Engineer: A tryptophan at the very end of the target chain forms part of this binding site. The target is a DinB superfamily protein from Bacteroidota, and the design is a 64-residue minibinder.

The target sequence is METDDIEVLKYPIGHFEWPEEIFQHVLEGWINDIRHLPTLLEIAVQNLDEAQLLTPYRPGGWNVAQVVHHVADSHINAYTRFKLALTEDNPTIKPYEEGAWAELPDTKQTAINVSNTLLHALHKRWTVLMDNLSPEQWERTFIHPASKKTFKLKEIAGNYAWHGRHHLMHIIRLKERMGW

The starting binder is MTAREKLKAKLTERYDEIAKKYGPLMGVIVLLFQLFRANGQSLTDEQVEILKEINEEVRRKARR

Co-folded model of the target and the binder:
């Protein structure tokens, strides 16, 4: 393993940088990243055997199966928050304990193809929604209670475009290091 | 040739080079990795579509 820093393994594409200004072509690129993530993730995990799926993407990190299921869990929450922000006035969303969710039985006992299928369906509806939002709708917000920060939907689109790539690269870089 | 056809020919040639070193299945993964680096960690619709086409052909041959 040529990585000398756990930070590089944990953040293979760095942290998401929250932009001060979001140009339309940047937003369209983020929507495109979200649109294609389920396909790319499915390709990245095709033909992994049980031992490979149970391999942590880094020391102390989730295994590959947990990463896949986490992406599904995370994006279910994101999609729901989009719809809440579009239908309510600056709602406070409910955070979730992603580490605890990753240890639940459906994460540990479910084949990853179930979450791949879920992601395909979820991202189809999510990107149909995104493709049809007006500029005013993209400015709608929700509040995250832990940070007390207000987030615009267009900022959230960027964060989840990054989030998908972030976890995709966890798997891709693991496969590269292991020669899989 | 159209721009899409030129891109597909280029990516297929790149895939073939990669697959000689890494094998057909891993070759798709390495191509995906290289495209991310070239694109600043994003892919275009055409790149994704072509990657899907390459992967489908590779998986079809693997089932033989």
């Amino acid at each position: 393993m040529e990585t000398d820093d756990i930070e590089v393994l944990k953040y293979p594409i760095g942290h998401f940088e929250w932009p001060e200004e979001i140009f339309q072509h940047v937003l369209e690129g983020w929507i495109n990243d979200i649109r294609h993530l389920p396909t790319l993730l499915e390709i990245a995990v095709q033909n992994l055997d049980e031992a490979q799926l149970l391999t942590p993407y880094r020391p102390g990190g989730w295994n590959v199966a947990q990463v896949v299921h986490h992406v599904a869990d995370s994006h279910i929450n994101a999609y729901t928050r989009f719809k809440l922000a579009l239908t309510e006035d600056n709602p406070t969303i409910k955070p979730y304990e992603e580490g605890a969710w990753a240890e639940l039985p459906d994460t540990k006992q479910t084949a990853i193809n179930v979450s791949n299928t879920l992601l395909h369906a979820l991202h189809k509806r999510w990107t149909v929604l995104m493709d049809n939002l007006s500029p005013e709708q993209w400015e709608r917000t929700f509040i995250h209670p832990a940070s007390k920060k207000t987030f615009k939907l267009k900022e959230i689109a960027g964060n989840y475009a990054w989030h998908g790539r972030h976890h995709l690269m966890h798997i891709i870089r693991l496969k590269e290091r292991m020669g899989w | 040739m159209t721009a899409r056809e030129k891109l597909k020919a280029k990516l297929t040639e790149r895939y073939d080079e990669i697959a000689k070193k890494y094998g057909p299945l891993m070759g798709v993964i390495v191509l995906l990795f290289q495209l991310f680096r070239a694109n600043g960690q994003s892919l275009t619709d055409e790149q994704v579509e072509i990657l899907k086409e390459i992967n489908e052909e590779v998986r079809r041959k693997a089932r033989r």

How do they meet?

Analyst: The binder's second helix lies against that tryptophan, W180, and a largely hydrophobic surface bordered by charged residues. The following loop and third helix add hydrogen bonds and packing. All structures and binding changes here are computed, with none confirmed by measurement.

Engineer: Call the best design so far the parent. What does V48→A do in the binder's third helix?

Analyst: Predicted affinity falls. Valine rests against target H36, and with alanine the complex cannot be placed reliably. Lost packing is a plausible cause.

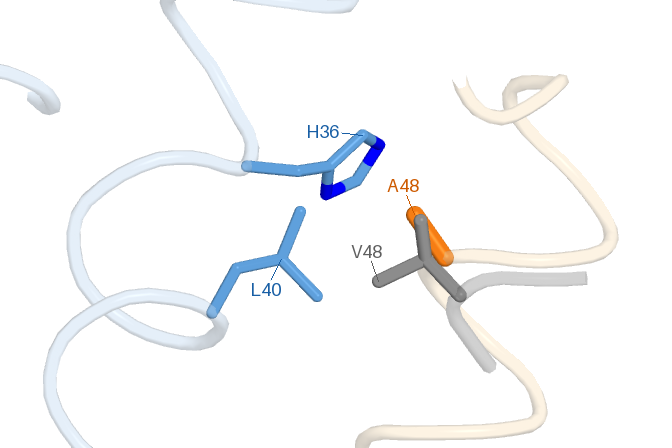
V48→A is shown by target H36 and L40, with the old side chain gray, the new one orange and target residues blue. Throughout, dashed lines are the polar contacts of just the one model drawn; a bond that most other predictions lack is treated as absent in the text.

Engineer: And L51→Q, a turn farther along?

Analyst: It is predicted to weaken binding. Leucine lies against target I43, a hydrophobic partner that probably suits a polar amide less well, though the variant's placement is uncertain.

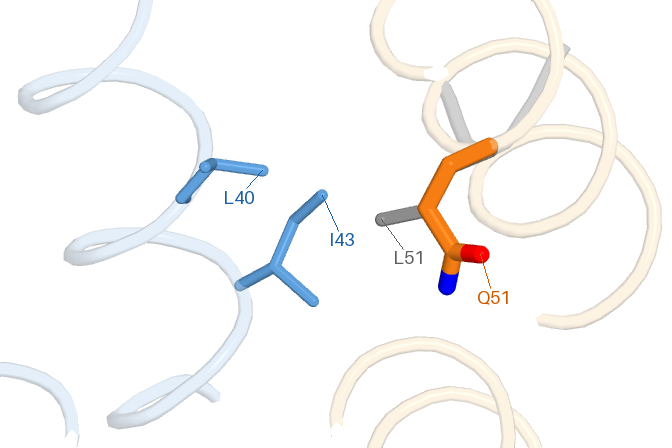
L51→Q is overlaid on the earlier design's pose, near target L40 and I43.

Engineer: What about L32→W in the second helix?

Analyst: Computed binding goes down. Leucine fits against target L40 and I172. Tryptophan may be too bulky there, but no dependable structure shows this.

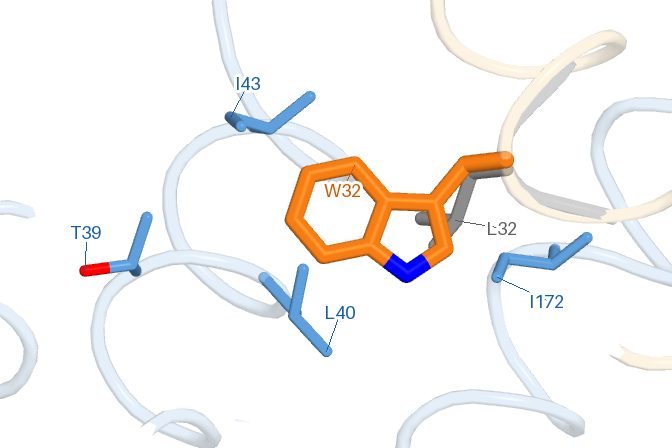
L32→W appears with target T39, L40, I43 and I172.

Engineer: Next door, how does F33→D fare?

Analyst: Predicted affinity rises sharply, and this becomes the parent. Phenylalanine contacts target M169, I172, R173 and E176. Aspartate still touches I172 and E176 and forms a salt bridge with R173, which seems to outweigh its closeness to the negative E176. Elsewhere, binder M26 gains contact with target G179, while binder I29 leaves target I43.

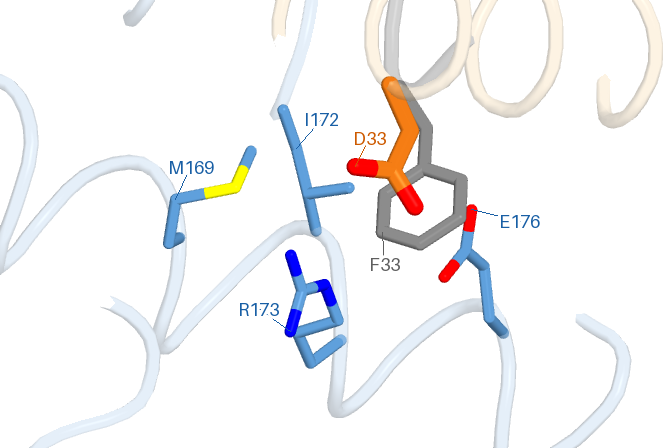
F33→D is shown among target M169, I172, R173 and E176.

Engineer: What comes of D45→S in the third helix?

Analyst: A predicted gain, and it is carried forward. Serine keeps aspartate's hydrogen bonds to target N32 and H36 and also settles against H36. An uncharged side chain may sit more comfortably there.

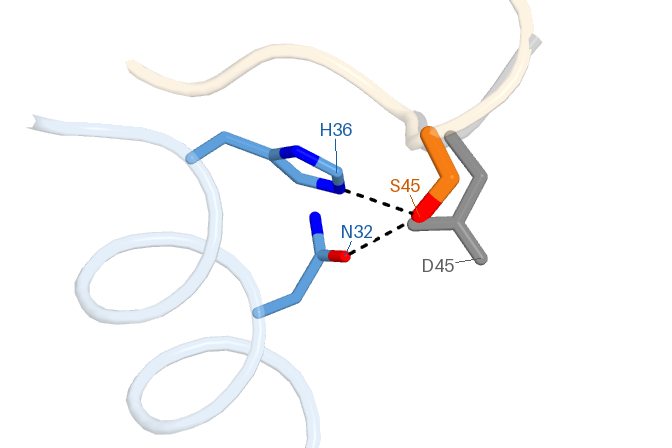
D45→S appears beside target N32 and H36.

Engineer: And L25→N in the second helix?

Analyst: This replacement is predicted to strengthen binding and joins the parent. Leucine only grazes target N47, whereas asparagine hydrogen-bonds to it, probably a better match for that polar loop residue. Binder D33 and F36 gain packing against target R173 and I13 respectively, while binder M26 and I29 lose it against target K175 and A44.

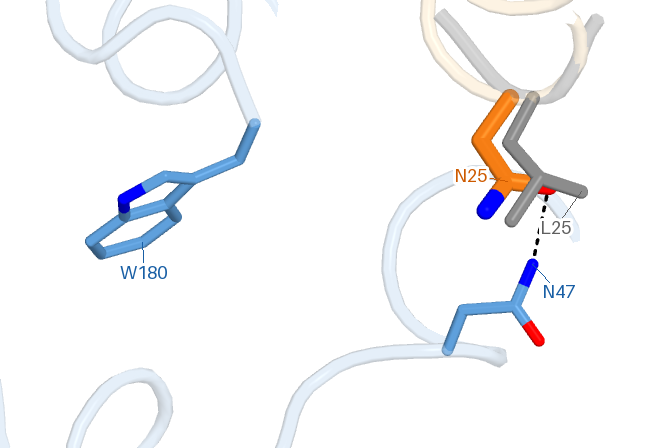
L25→N is drawn with target N47 and W180.

Engineer: What does N25→R do at the same position?

Analyst: Predicted affinity holds about level, so asparagine stays. Arginine trades the hydrogen bond for packing against target N47, suggesting that a polar residue can engage it either way.

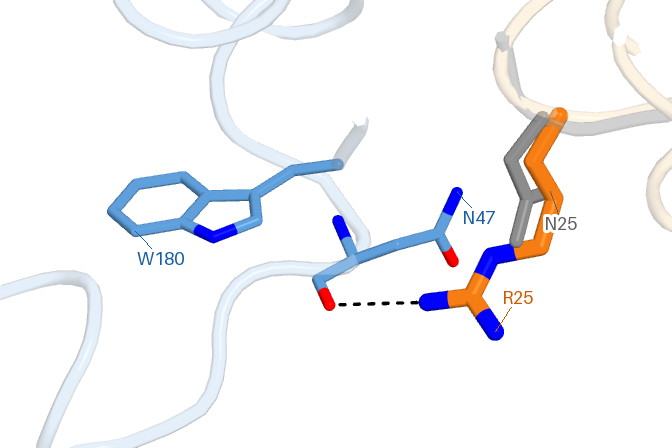
N25→R is shown near target N47 and W180.

Engineer: How does the trial of L32→P go?

Analyst: It brings a large predicted loss. The parent's leucine touches target I172, and the variant has no trustworthy bound arrangement. Proline lacks the backbone hydrogen needed for helical bonding, so it may distort the second helix.

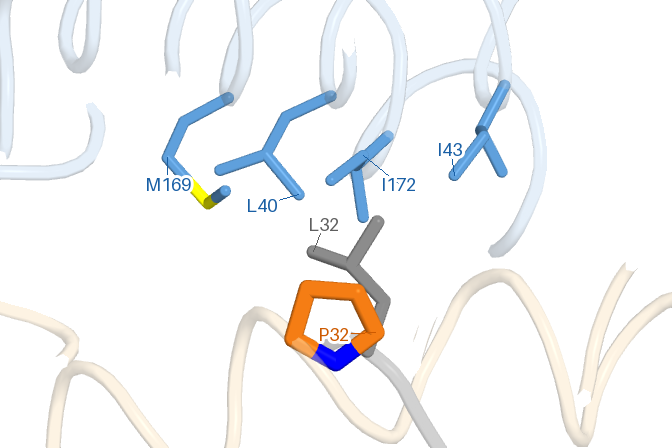
L32→P appears with target L40, I43, M169 and I172.

Engineer: And R37→Y, farther along that helix?

Analyst: Predicted affinity decreases. Arginine sits near the similarly charged target R173, so removing it might look helpful, but tyrosine finds no lasting partner. Binder D33 loses packing against R173, and binder F36 exchanges target I13 for L168. Those neighbouring shifts may account for the cost.

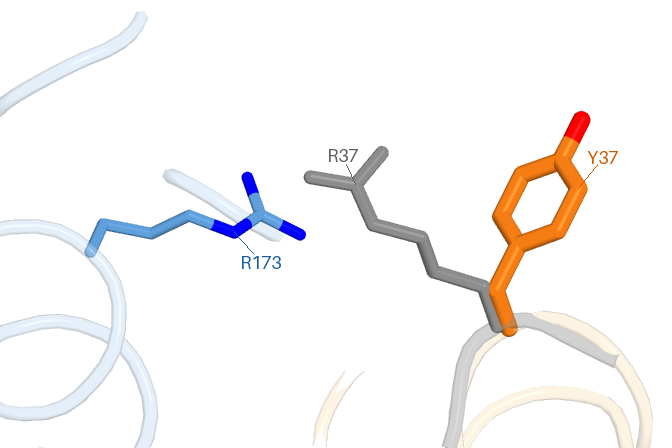
R37→Y is drawn beside target R173.

Engineer: What does V48→A do on the present parent?

Analyst: Computed binding is about unchanged, and valine stays. Valine touches target H36 and L40, while alanine keeps only H36. Binder R37 and Q41 gain contacts with target R173, and binder F36 loses target I13. Since the same replacement hurt earlier, the revised interface may be better able to absorb it.

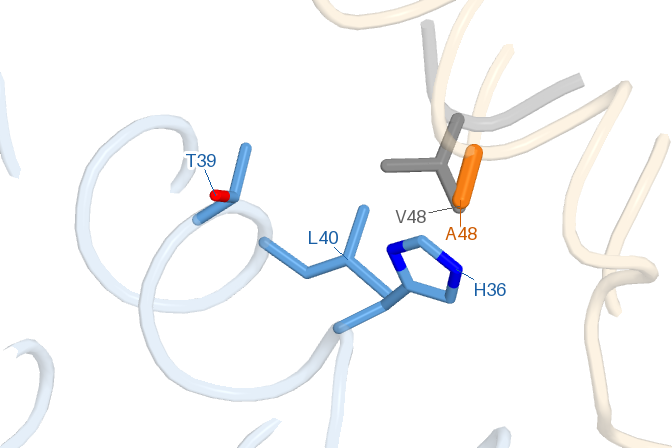
V48→A is shown with target H36, T39 and L40.

Engineer: How about R59→K, late in the third helix?

Analyst: There is little predicted change, so it is not kept. Arginine leans on target Q46 and lysine scarcely reaches it, suggesting that this contact contributes little.

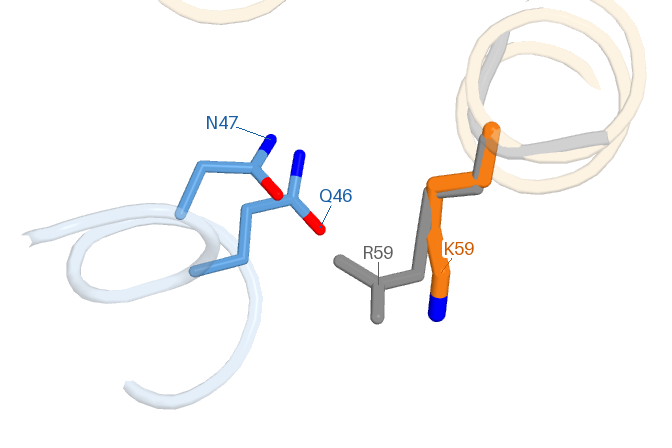
R59→K appears near target Q46 and N47.

Engineer: And S42→T in the binder's loop?

Analyst: Predicted affinity stays much the same, and serine remains. Both residues carry a hydroxyl and hydrogen-bond to the target's D33, and the extra methyl brings no evident benefit.

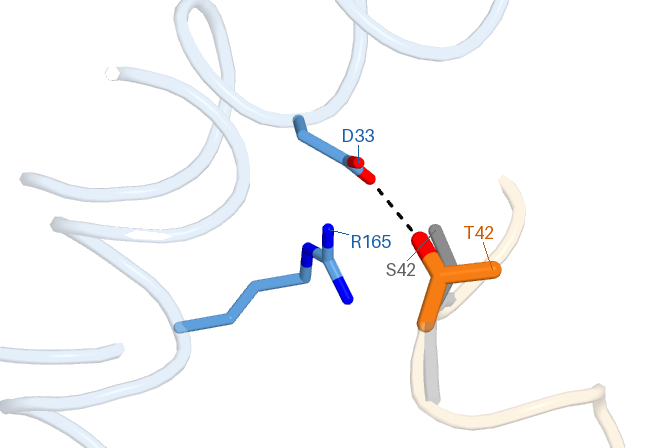
S42→T is drawn with target D33 and R165.

Engineer: What follows from R59→I?

Analyst: Computed binding hardly moves, leaving the parent as it is. Isoleucine meets target Q46 as arginine does, so the positive charge appears dispensable.

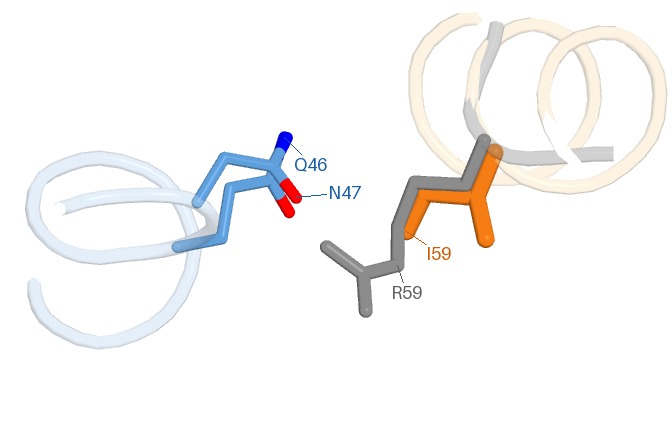
R59→I is shown beside target Q46 and N47.

Engineer: What about F36→H in the second helix?

Analyst: That is predicted to weaken binding. Phenylalanine spans target I13, R165 and M169, while histidine retains only M169. The smaller, more polar ring probably covers this patch less well.

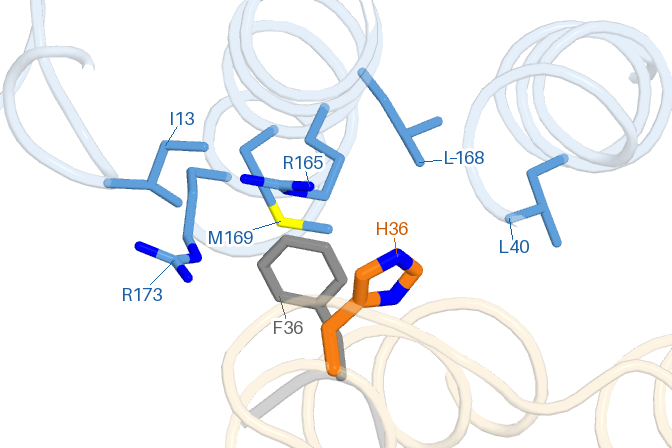
F36→H appears among target residues including I13, R165 and M169.

Engineer: And R59→M?

Analyst: Predicted affinity is essentially steady, and arginine remains. Methionine also lies against target Q46, consistent with a tolerant position.

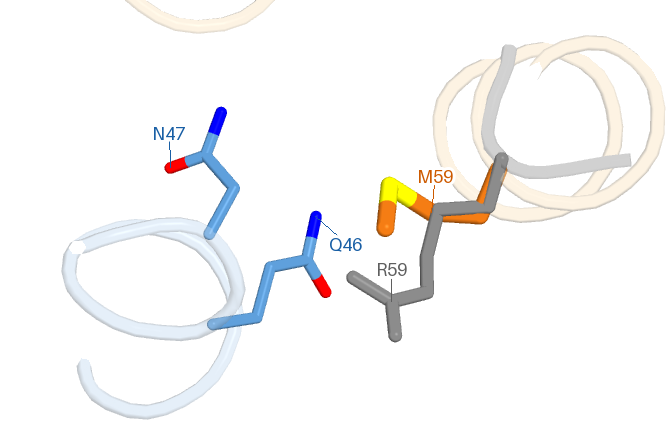
R59→M is drawn near target Q46 and N47.

Engineer: How does the binder's D33→S fare?

Analyst: Predicted affinity falls. Serine hydrogen-bonds to target E176 but gives up aspartate's packing and its salt bridge with target R173. Binder R37 gains a salt bridge with E176, while binder I29 and F36 lose target I172 and I13 respectively. The new bonds apparently do not repay the losses.

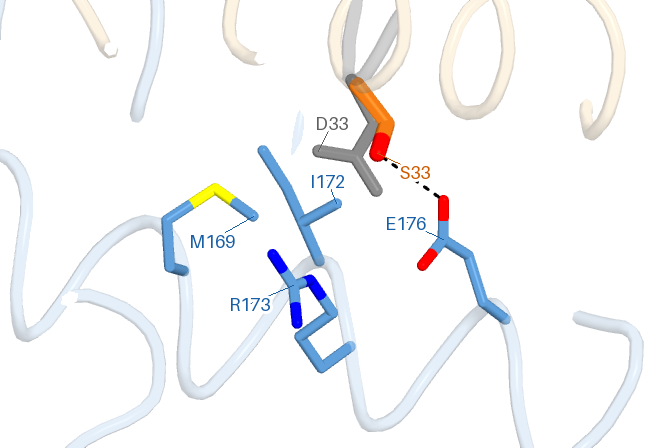
D33→S is shown with target M169, I172, R173 and E176.

Engineer: And D33→N at that position?

Analyst: Computed binding goes down, so aspartate stays. Asparagine keeps contact with target I172 and hydrogen-bonds to E176, and binder M26 regains target K175, but the bridge to R173 is gone. Because asparagine is nearly aspartate's size, this points to the negative charge as the useful feature.

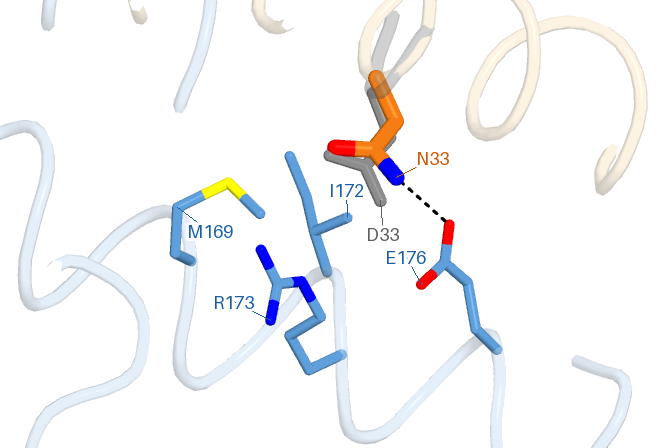
D33→N appears beside target M169, I172, R173 and E176.

Engineer: What does S45→H do in the third helix?

Analyst: It leaves predicted affinity about where it is, and serine is retained. Histidine keeps the packing and hydrogen bond with target H36 but drops the bond to N32. That suggests close contact with H36 matters more.

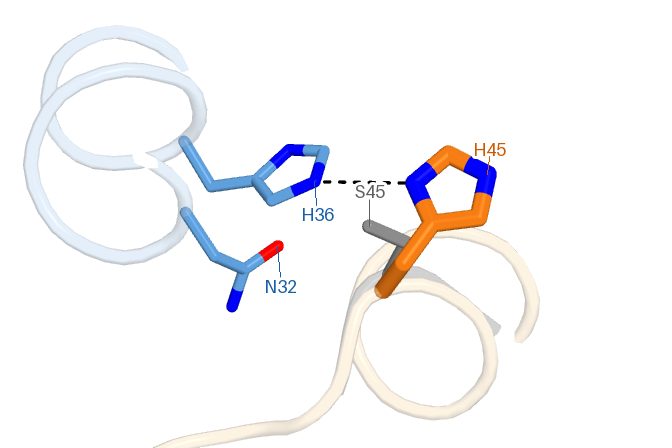
S45→H is drawn with target N32 and H36.

Engineer: Which design comes out best overall?

Analyst: The one carrying L25→N, F33→D and D45→S, with a large predicted gain over the start and a confidently modelled interface.

Its sequence is MTAREKLKAKLTERYDEIAKKYGPNMGVIVLLDQLFRANGQSLTSEQVEILKEINEEVRRKARR

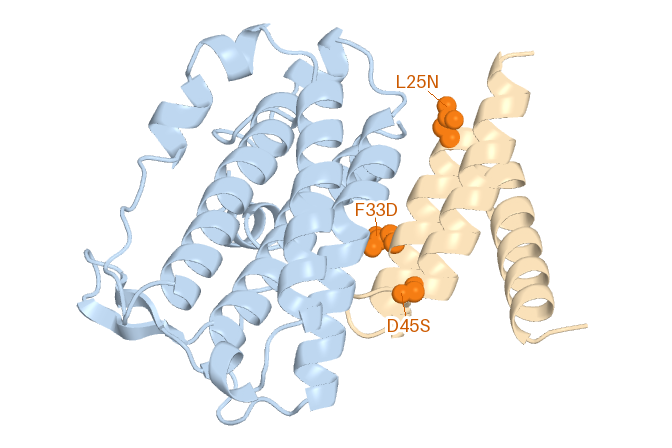
The whole final complex shows the target in pale blue, the binder in pale orange and the side chains that differ from the start as orange spheres.

Engineer: So what does this target want from a binder?

Analyst: Above all, the predictions favor aspartate at binder position 33, paired with target R173. They also favor a polar residue at 25 that reaches target N47, and serine or histidine at 45 against target H36. Hydrophobic support appears to come from binder L32 on target I172, binder F36 across target I13, R165 and M169, and binder L51 on target I43.

Binder position 59 accepts varied side chains and 42 takes serine or threonine, while valine is the safer choice at 48. The predictions argue against tryptophan or proline at 32, an uncharged residue at 33, histidine at 36, tyrosine at 37 and glutamine at 51.